# Engineering a nanobody against a DUF6388 protein

The target is a DUF6388 family protein from Robbsia.

Target sequence: MSPEQLAEATRRFLEKNPKIANRIDMAAISDARQHDVSEDETRRFHIERAIGQQARMFNLDPYRYLLRLGVDDPAERERLSDAYDREAAQELGMTLEEYRKPTAAH

Starting nanobody, numbered sequentially along the chain: QVQLQESGGGLVQAGGSLRLSCAASEHTYWLPIVGWFRQAPGKEREFVAAIHVVRDSTYYADSVKGRFTISRDNAKRTQYLQMSSLKPEDTAVYYCAALFGSLSENTLRLALYWGQGTQVTVSS

This is the structural model for those sequences.
Amino acid sequence: MSPEQLAEATRRFLEKNPKIANRIDMAAISDARQHDVSEDETRRFHIERAIGQQARMFNLDPYRYLLRLGVDDPAERERLSDAYDREAAQELGMTLEEYRKPTAAH
Amino acid sequence: QVQLQESGGGLVQAGGSLRLSCAASEHTYWLPIVGWFRQAPGKEREFVAAIHVVRDSTYYADSVKGRFTISRDNAKRTQYLQMSSLKPEDTAVYYCAALFGSLSENTLRLALYWGQGTQVTVSS
Repeated sequence: MSPEQLAEATRRFLEKNPKIANRIDMAAISDARQHDVSEDETRRFHIERAIGQQARMFNLDPYRYLLRLGVDDPAERERLSDAYDREAAQELGMTLEEYRKPTAAH
Repeated sequence: QVQLQESGGGLVQAGGSLRLSCAASEHTYWLPIVGWFRQAPGKEREFVAAIHVVRDSTYYADSVKGRFTISRDNAKRTQYLQMSSLKPEDTAVYYCAALFGSLSENTLRLALYWGQGTQVTVSS
């Protein structure tokens, strides 16, 4: 995903989940005051956690979840999803074929 | 931020069994793959096993297929490597690993995170 696509996906996440967005804002304010750290950095941490929790509810990893939120074109979503799998396989030191070996478990 | 802690290593005789554990310092919903690598003295680190936490797919190096089993317990933020029919060539430092993405600097970056390692020694 481009930085612009990621920012749009994140904005849409917060817009679609206003109760979650409010909890993130309150937690970020509380953590920043208690630990004397940046509200923006703390808020970003809480956003990441919330996105991950929501993605798991849909049985998706966070990247695929963000693709569905931030990329409207199905062909572009598939291309970006494929590129992500290639990067993950590379980081693990395996072939893409090995990385994609099946499980249909849900 | 994420810390991985291995346990369960030790000395065991050939043909024996060990169970390694790896606990994460916090729930991270961004750890799509967790697994194990090992490094024997004078050798490069090699892949052992991995599990995808969403798809439940498992992956094994050919050298360990049928002898090792990877599993996880999300409630405990823990993954396990059950090692059976151990051989002297399985002697290595075993590293817990996690492939993690983060929204750092408004970009998603994949990185492989490592534990400190636990020694497994298989005597003949």

The structures and binding effects below, however plausible, were computed rather than measured.

## The CDR loops and the target helices

The first mutant combined Pro32Ile and Asn106Gly. The binder's Pro32 had grazed target Asp61 and Tyr84, and its Asn106 target Pro3 and Leu6. Scoring showed a large predicted gain in affinity, and this became the parent sequence. Both sites still made only light contact, but binder Tyr60 and Lys65 now reached target Thr103. Altered backbone flexibility may have reseated the loops.

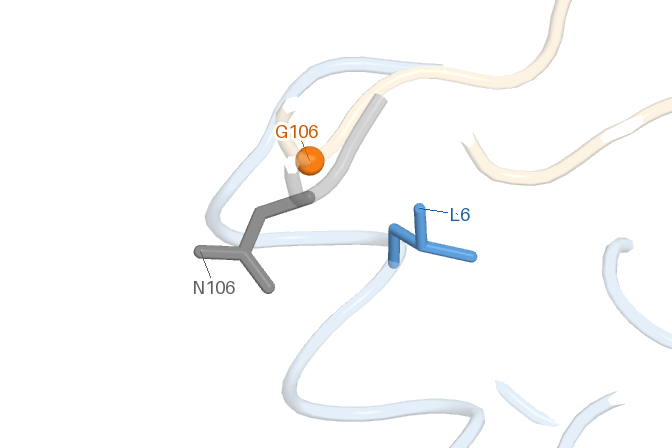
Asn106Gly near target Leu6, with the old side chain gray, the new one orange and target residues blue. Only one of the repeated predictions is pictured each time, with dashes for its possible hydrogen bonds; the description keeps to bonds found in a majority of the models.

Ser57Asp, Thr58Ile and Tyr59Leu changed a CDR2 stretch that lay against target Met94, Tyr99, Pro102 and Thr103. Predicted binding was greatly diminished. No reliable complex emerged, possibly because leucine could replace neither the tyrosine's broad packing nor its hydrogen bond to the target's Tyr99 backbone.

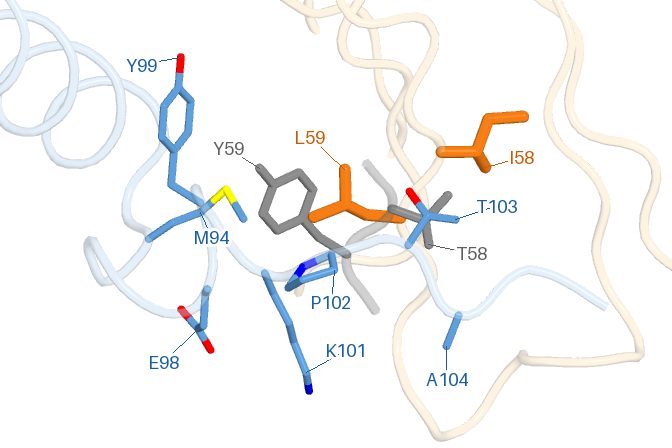
Tyr59Leu and Thr58Ile beside target Met94, Tyr99, Pro102 and Thr103.

Tyr29Gln, Trp30Leu and Leu108Tyr replaced residues resting, respectively, on target Arg49, Gly52 and Gln53; on Glu48, Ile51, Gly52 and Pro62; and on Tyr63. The modelled binder appeared to bind about as tightly, so the parent sequence stayed. Both CDR1 positions lost contacts, while the new Tyr108 extended to target Leu66 and Tyr84, perhaps compensating.

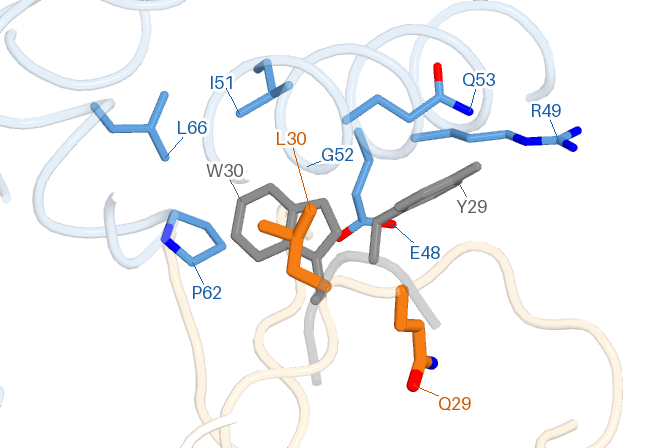
Trp30Leu and Tyr29Gln near target Glu48, Ile51, Gly52 and Pro62.

Leu103Asn, Leu108Gly and Leu110Phe removed three CDR3 leucines, which had covered target Leu6 and Glu48; Tyr63; and Tyr84, Glu87 and Ala88. Predicted binding deteriorated. Phe110 additionally reached target Glu91, but the binder's Asn103 barely made contact and its Gly108 made none consistently, suggesting a net loss of hydrophobic packing.

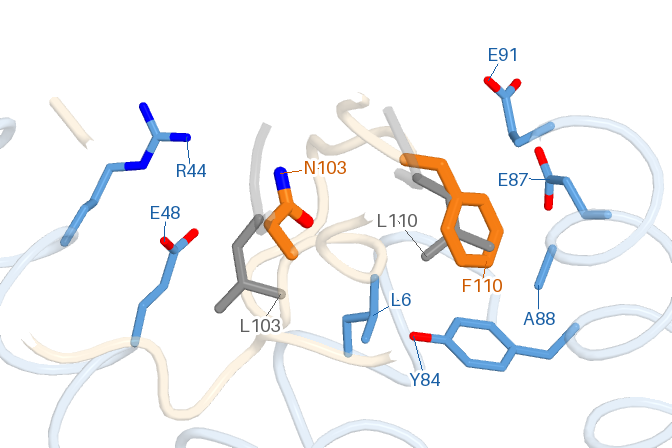
Leu110Phe and Leu103Asn with target Leu6, Glu48, Tyr84, Glu87 and Ala88.

The next mutant carried Tyr29Asp and Ile33Leu. The tyrosine had lain along the target helix from Arg49 to Arg56, and the isoleucine against target Leu92 and Tyr99. Scoring showed essentially no change in predicted affinity, and neither was kept. Aspartate packed on target Gly52, Gln53 and Arg56, while leucine preserved its predecessor's contacts, so the aromatic ring seemed dispensable.

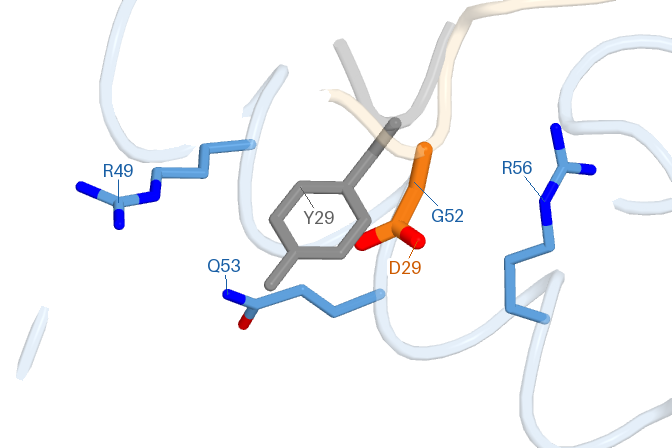
Tyr29Asp beside target Arg49, Gly52, Gln53 and Arg56.

His52Ser and Leu110Tyr were examined together. The histidine had brushed target Asp61 and Tyr99, and the leucine had sat on target Tyr84, Glu87 and Ala88. Predicted binding was sharply diminished. Without a dependable pose the cause remained open, although both aromatic replacements of binder Leu110 had now appeared in poorer mutants.

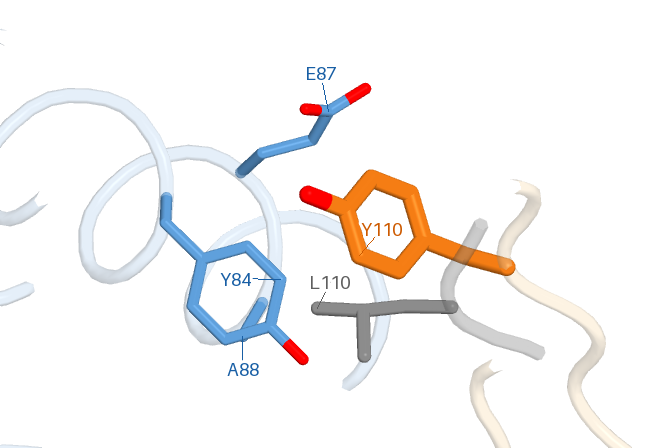
Leu110Tyr against target Tyr84, Glu87 and Ala88.

Ser102Arg and Gly106Ala altered residues that skimmed target Glu48 and target Pro3 and Leu6, respectively. In the model, the binder appeared to hold just as tightly, and the parent sequence was retained. Contacts stayed faint, and the arginine formed no salt bridge with target Glu48, suggesting that both side chains were peripheral.

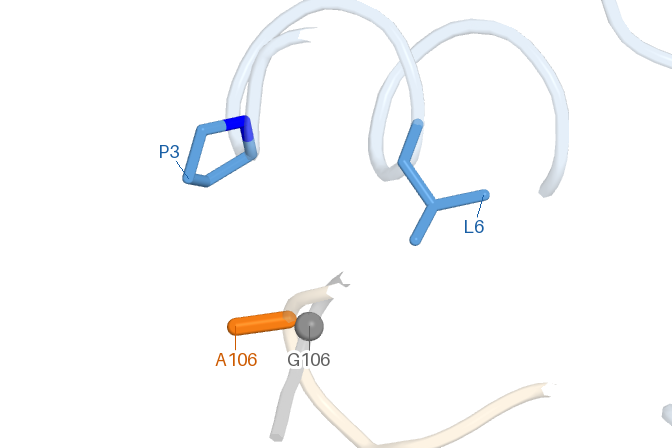
Gly106Ala near target Pro3 and Leu6.

## CDR2 and the target's C-terminal region

His52Phe was paired with Leu112Gln. The histidine had lightly touched target Asp61 and Tyr99, and the leucine target Glu91 and Leu92. Predicted binding deteriorated severely, and no credible pose was found. Losing the histidine's polar ring may have mattered, but the substitutions could not be separated.

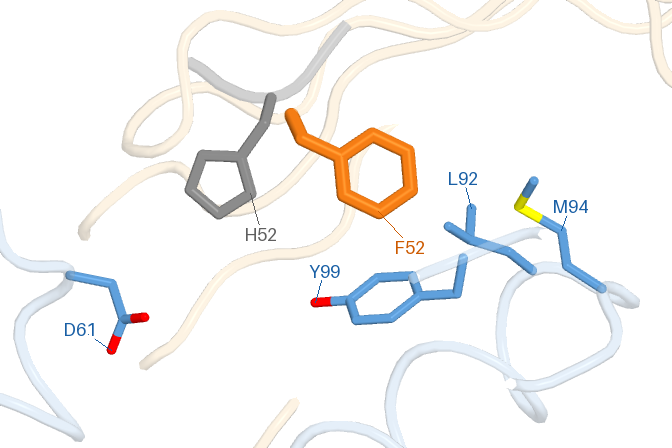
His52Phe among target Asp61, Leu92, Met94 and Tyr99.

Leu31Phe, Thr58Ala and Leu112Lys changed residues that had, respectively, hydrogen-bonded to target Arg56, hydrogen-bonded to target Thr103 and grazed target Glu91 and Leu92. Computed affinity was about the same, and none was adopted. Binder Lys112 formed a salt bridge with target Glu91, perhaps offsetting lost hydrogen bonds, including that from position 31. Binder Ala58 kept the backbone pairing with target Thr103, which needs no side-chain hydroxyl.

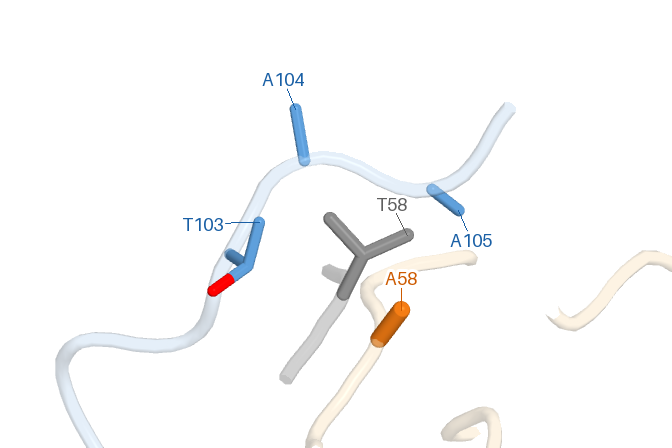
Thr58Ala alongside target Thr103, Ala104 and Ala105.

Ile32Ser and Leu103Pro came next. The isoleucine had brushed target Asp61, Pro62 and Tyr84; the leucine had packed on target Leu6 and Glu48, with a backbone hydrogen bond to the latter. Predicted binding was greatly reduced. Serine only grazed target Tyr84, and proline, which lacks an amide hydrogen, kept only the packing on target Glu48. Lost nonpolar contact or a distorted CDR3 could have been responsible.

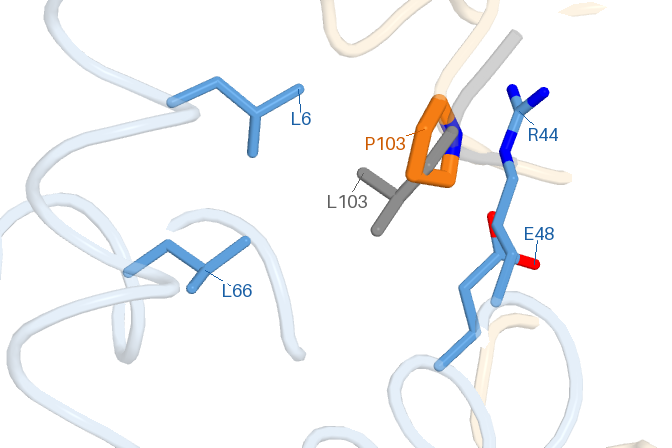
Leu103Pro near target Leu6, Arg44, Glu48 and Leu66.

Ile33Val and His52Arg modified an isoleucine on target Leu92 and Tyr99 and the histidine loosely adjoining target Asp61 and Tyr99. The binder was predicted to bind more tightly, and this mutant became the parent sequence. Valine retained the old contacts, while arginine packed on target Tyr99 and hydrogen-bonded to its backbone. A long hydrogen-bond donor plausibly suited a site where serine and phenylalanine had accompanied steep losses.

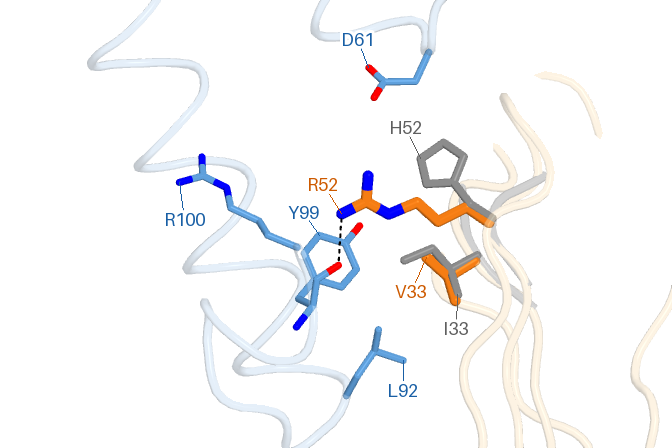
Ile33Val and His52Arg with target Asp61, Leu92, Tyr99 and Arg100.

Arg52Phe and Ser102His replaced that arginine and the serine bordering target Glu48. Predicted binding deteriorated markedly. Histidine remained peripheral, while phenylalanine packed on target Met94 and Tyr99 without the hydrogen bond. This again suggested that bulk alone was insufficient at binder position 52.

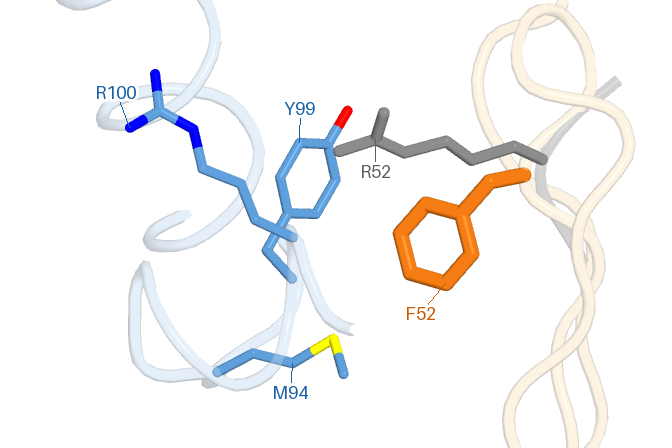
Arg52Phe beside target Met94, Tyr99 and Arg100.

Arg55His and Thr58Met altered an arginine with no stable target contact and the threonine paired with target Thr103. Predicted affinity was essentially unchanged, so the parent sequence stood. Histidine grazed target Asn59, and methionine reached target Ala105 while keeping the backbone pairing, which apparently tolerated quite different side chains.

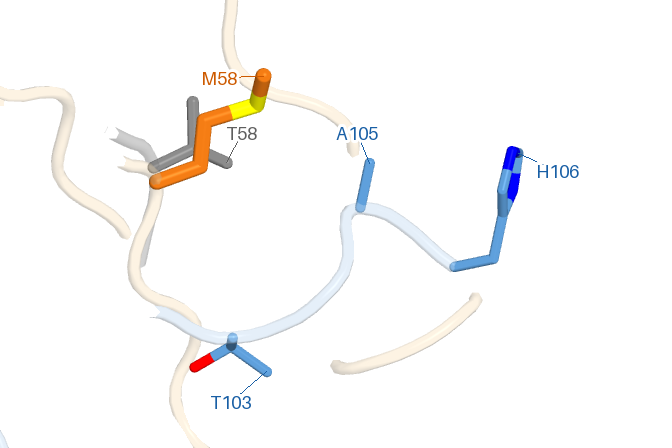
Thr58Met near target Thr103, Ala105 and His106.

## CDR3 and CDR1 on the helical face

Gly101Leu and Glu105Gly changed two CDR3 residues that had no consistent contact with the target. Predicted binding was enhanced, and both were carried forward. Binder Gly105 stayed clear, but Leu101 packed on target Pro62 and Tyr63, probably covering an unused hydrophobic patch. The backbone hydrogen bond from binder Leu103 to target Glu48 disappeared, so it seemed inessential.

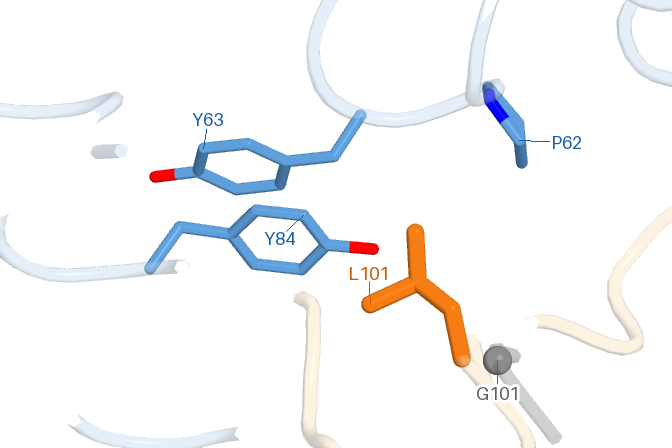
Gly101Leu against target Pro62, Tyr63 and Tyr84.

Tyr29Gln and Leu101Pro replaced the tyrosine on target Gly52, Gln53 and Arg56 and the newly introduced leucine. The modelled binder appeared to bind far less tightly. Glutamine kept some packing, whereas proline lost steady contact altogether. Since Tyr29Gln had been tolerated in an earlier combination, Leu101Pro was the likelier cause.

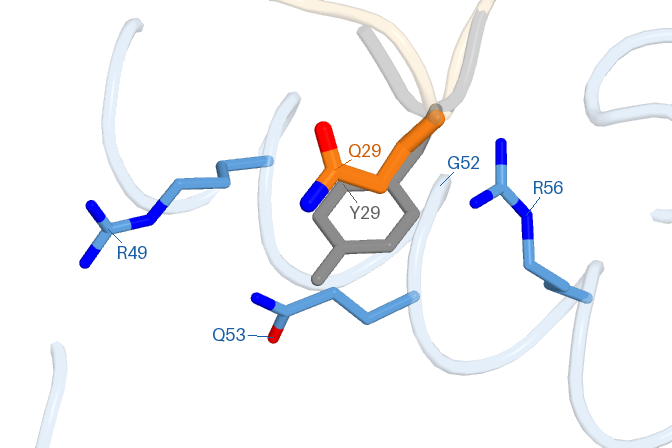
Tyr29Gln beside target Arg49, Gly52, Gln53 and Arg56.

Tyr29Gly, Val34Ala and Arg55Asp changed the same tyrosine, a valine without steady target contact and an arginine that skimmed target Asn59. Predicted binding improved, and all three were kept. Binder Gly29 made a backbone hydrogen bond to target Glu48, and Leu101 reached target Tyr84, while Ala34 and Asp55 made no lasting contact. Glycine may have let CDR1 settle differently, though no substitution was isolated.

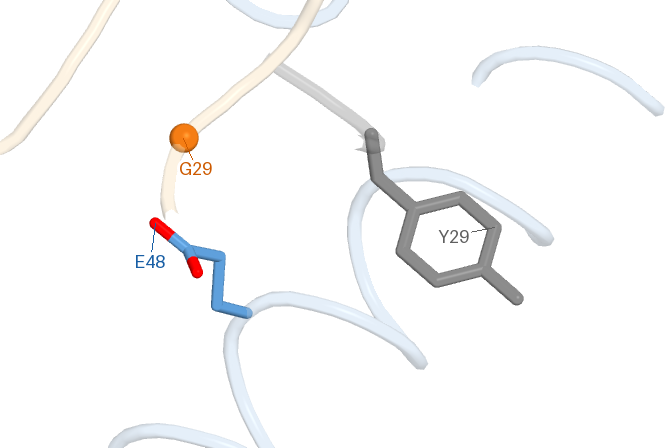
Tyr29Gly near target Glu48, with the old binder laid onto the new pose.

## The interface as a whole

This last mutant was the best overall, with a confidently modelled interface and predicted binding far better than at the start.

Final sequence: QVQLQESGGGLVQAGGSLRLSCAASEHTGWLIVAGWFRQAPGKEREFVAAIRVVDDSTYYADSVKGRFTISRDNAKRTQYLQMSSLKPEDTAVYYCAALFLSLSGGTLRLALYWGQGTQVTVSS

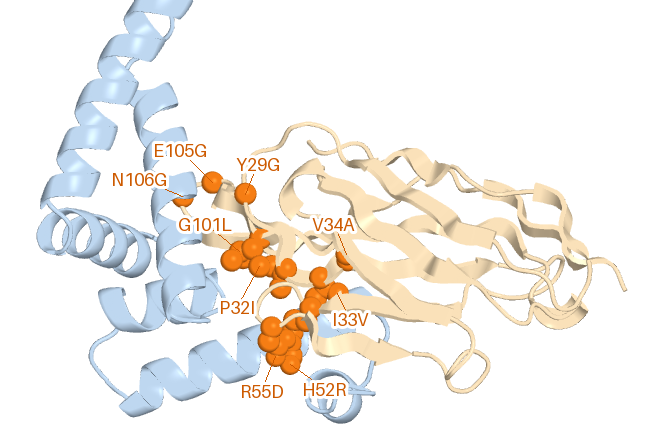
The final complex, with the target pale blue, the binder pale orange and side chains that differ from the start as orange spheres.

The predictions favored hydrophobic coverage of the target's helices. Binder Trp30 spanned target Glu48, Ile51, Gly52, Pro62 and Leu66, although leucine was tolerated there alongside Leu108Tyr. Leucines at binder positions 99, 101, 108 and 110 covered target Leu6, Tyr63 and the helix from Tyr84 to Leu92, with aliphatic side chains at 32 and 33 meeting target Pro62 and Leu92.

At the target's C-terminal region, they favored packing combined with hydrogen bonds: binder Arg52 and Tyr59 on target Tyr99, and the backbone of binder positions 58 and 60 on target Thr103. Binder positions 29 and 55 accepted varied side chains.

The substitutions to avoid, all judged in combinations, were proline at binder position 101 or 103, asparagine at 103, serine at 32, serine or phenylalanine at 52, glycine at 108, aromatic rings at 110, and the joint replacement of residues 57 to 59 that removed Tyr59.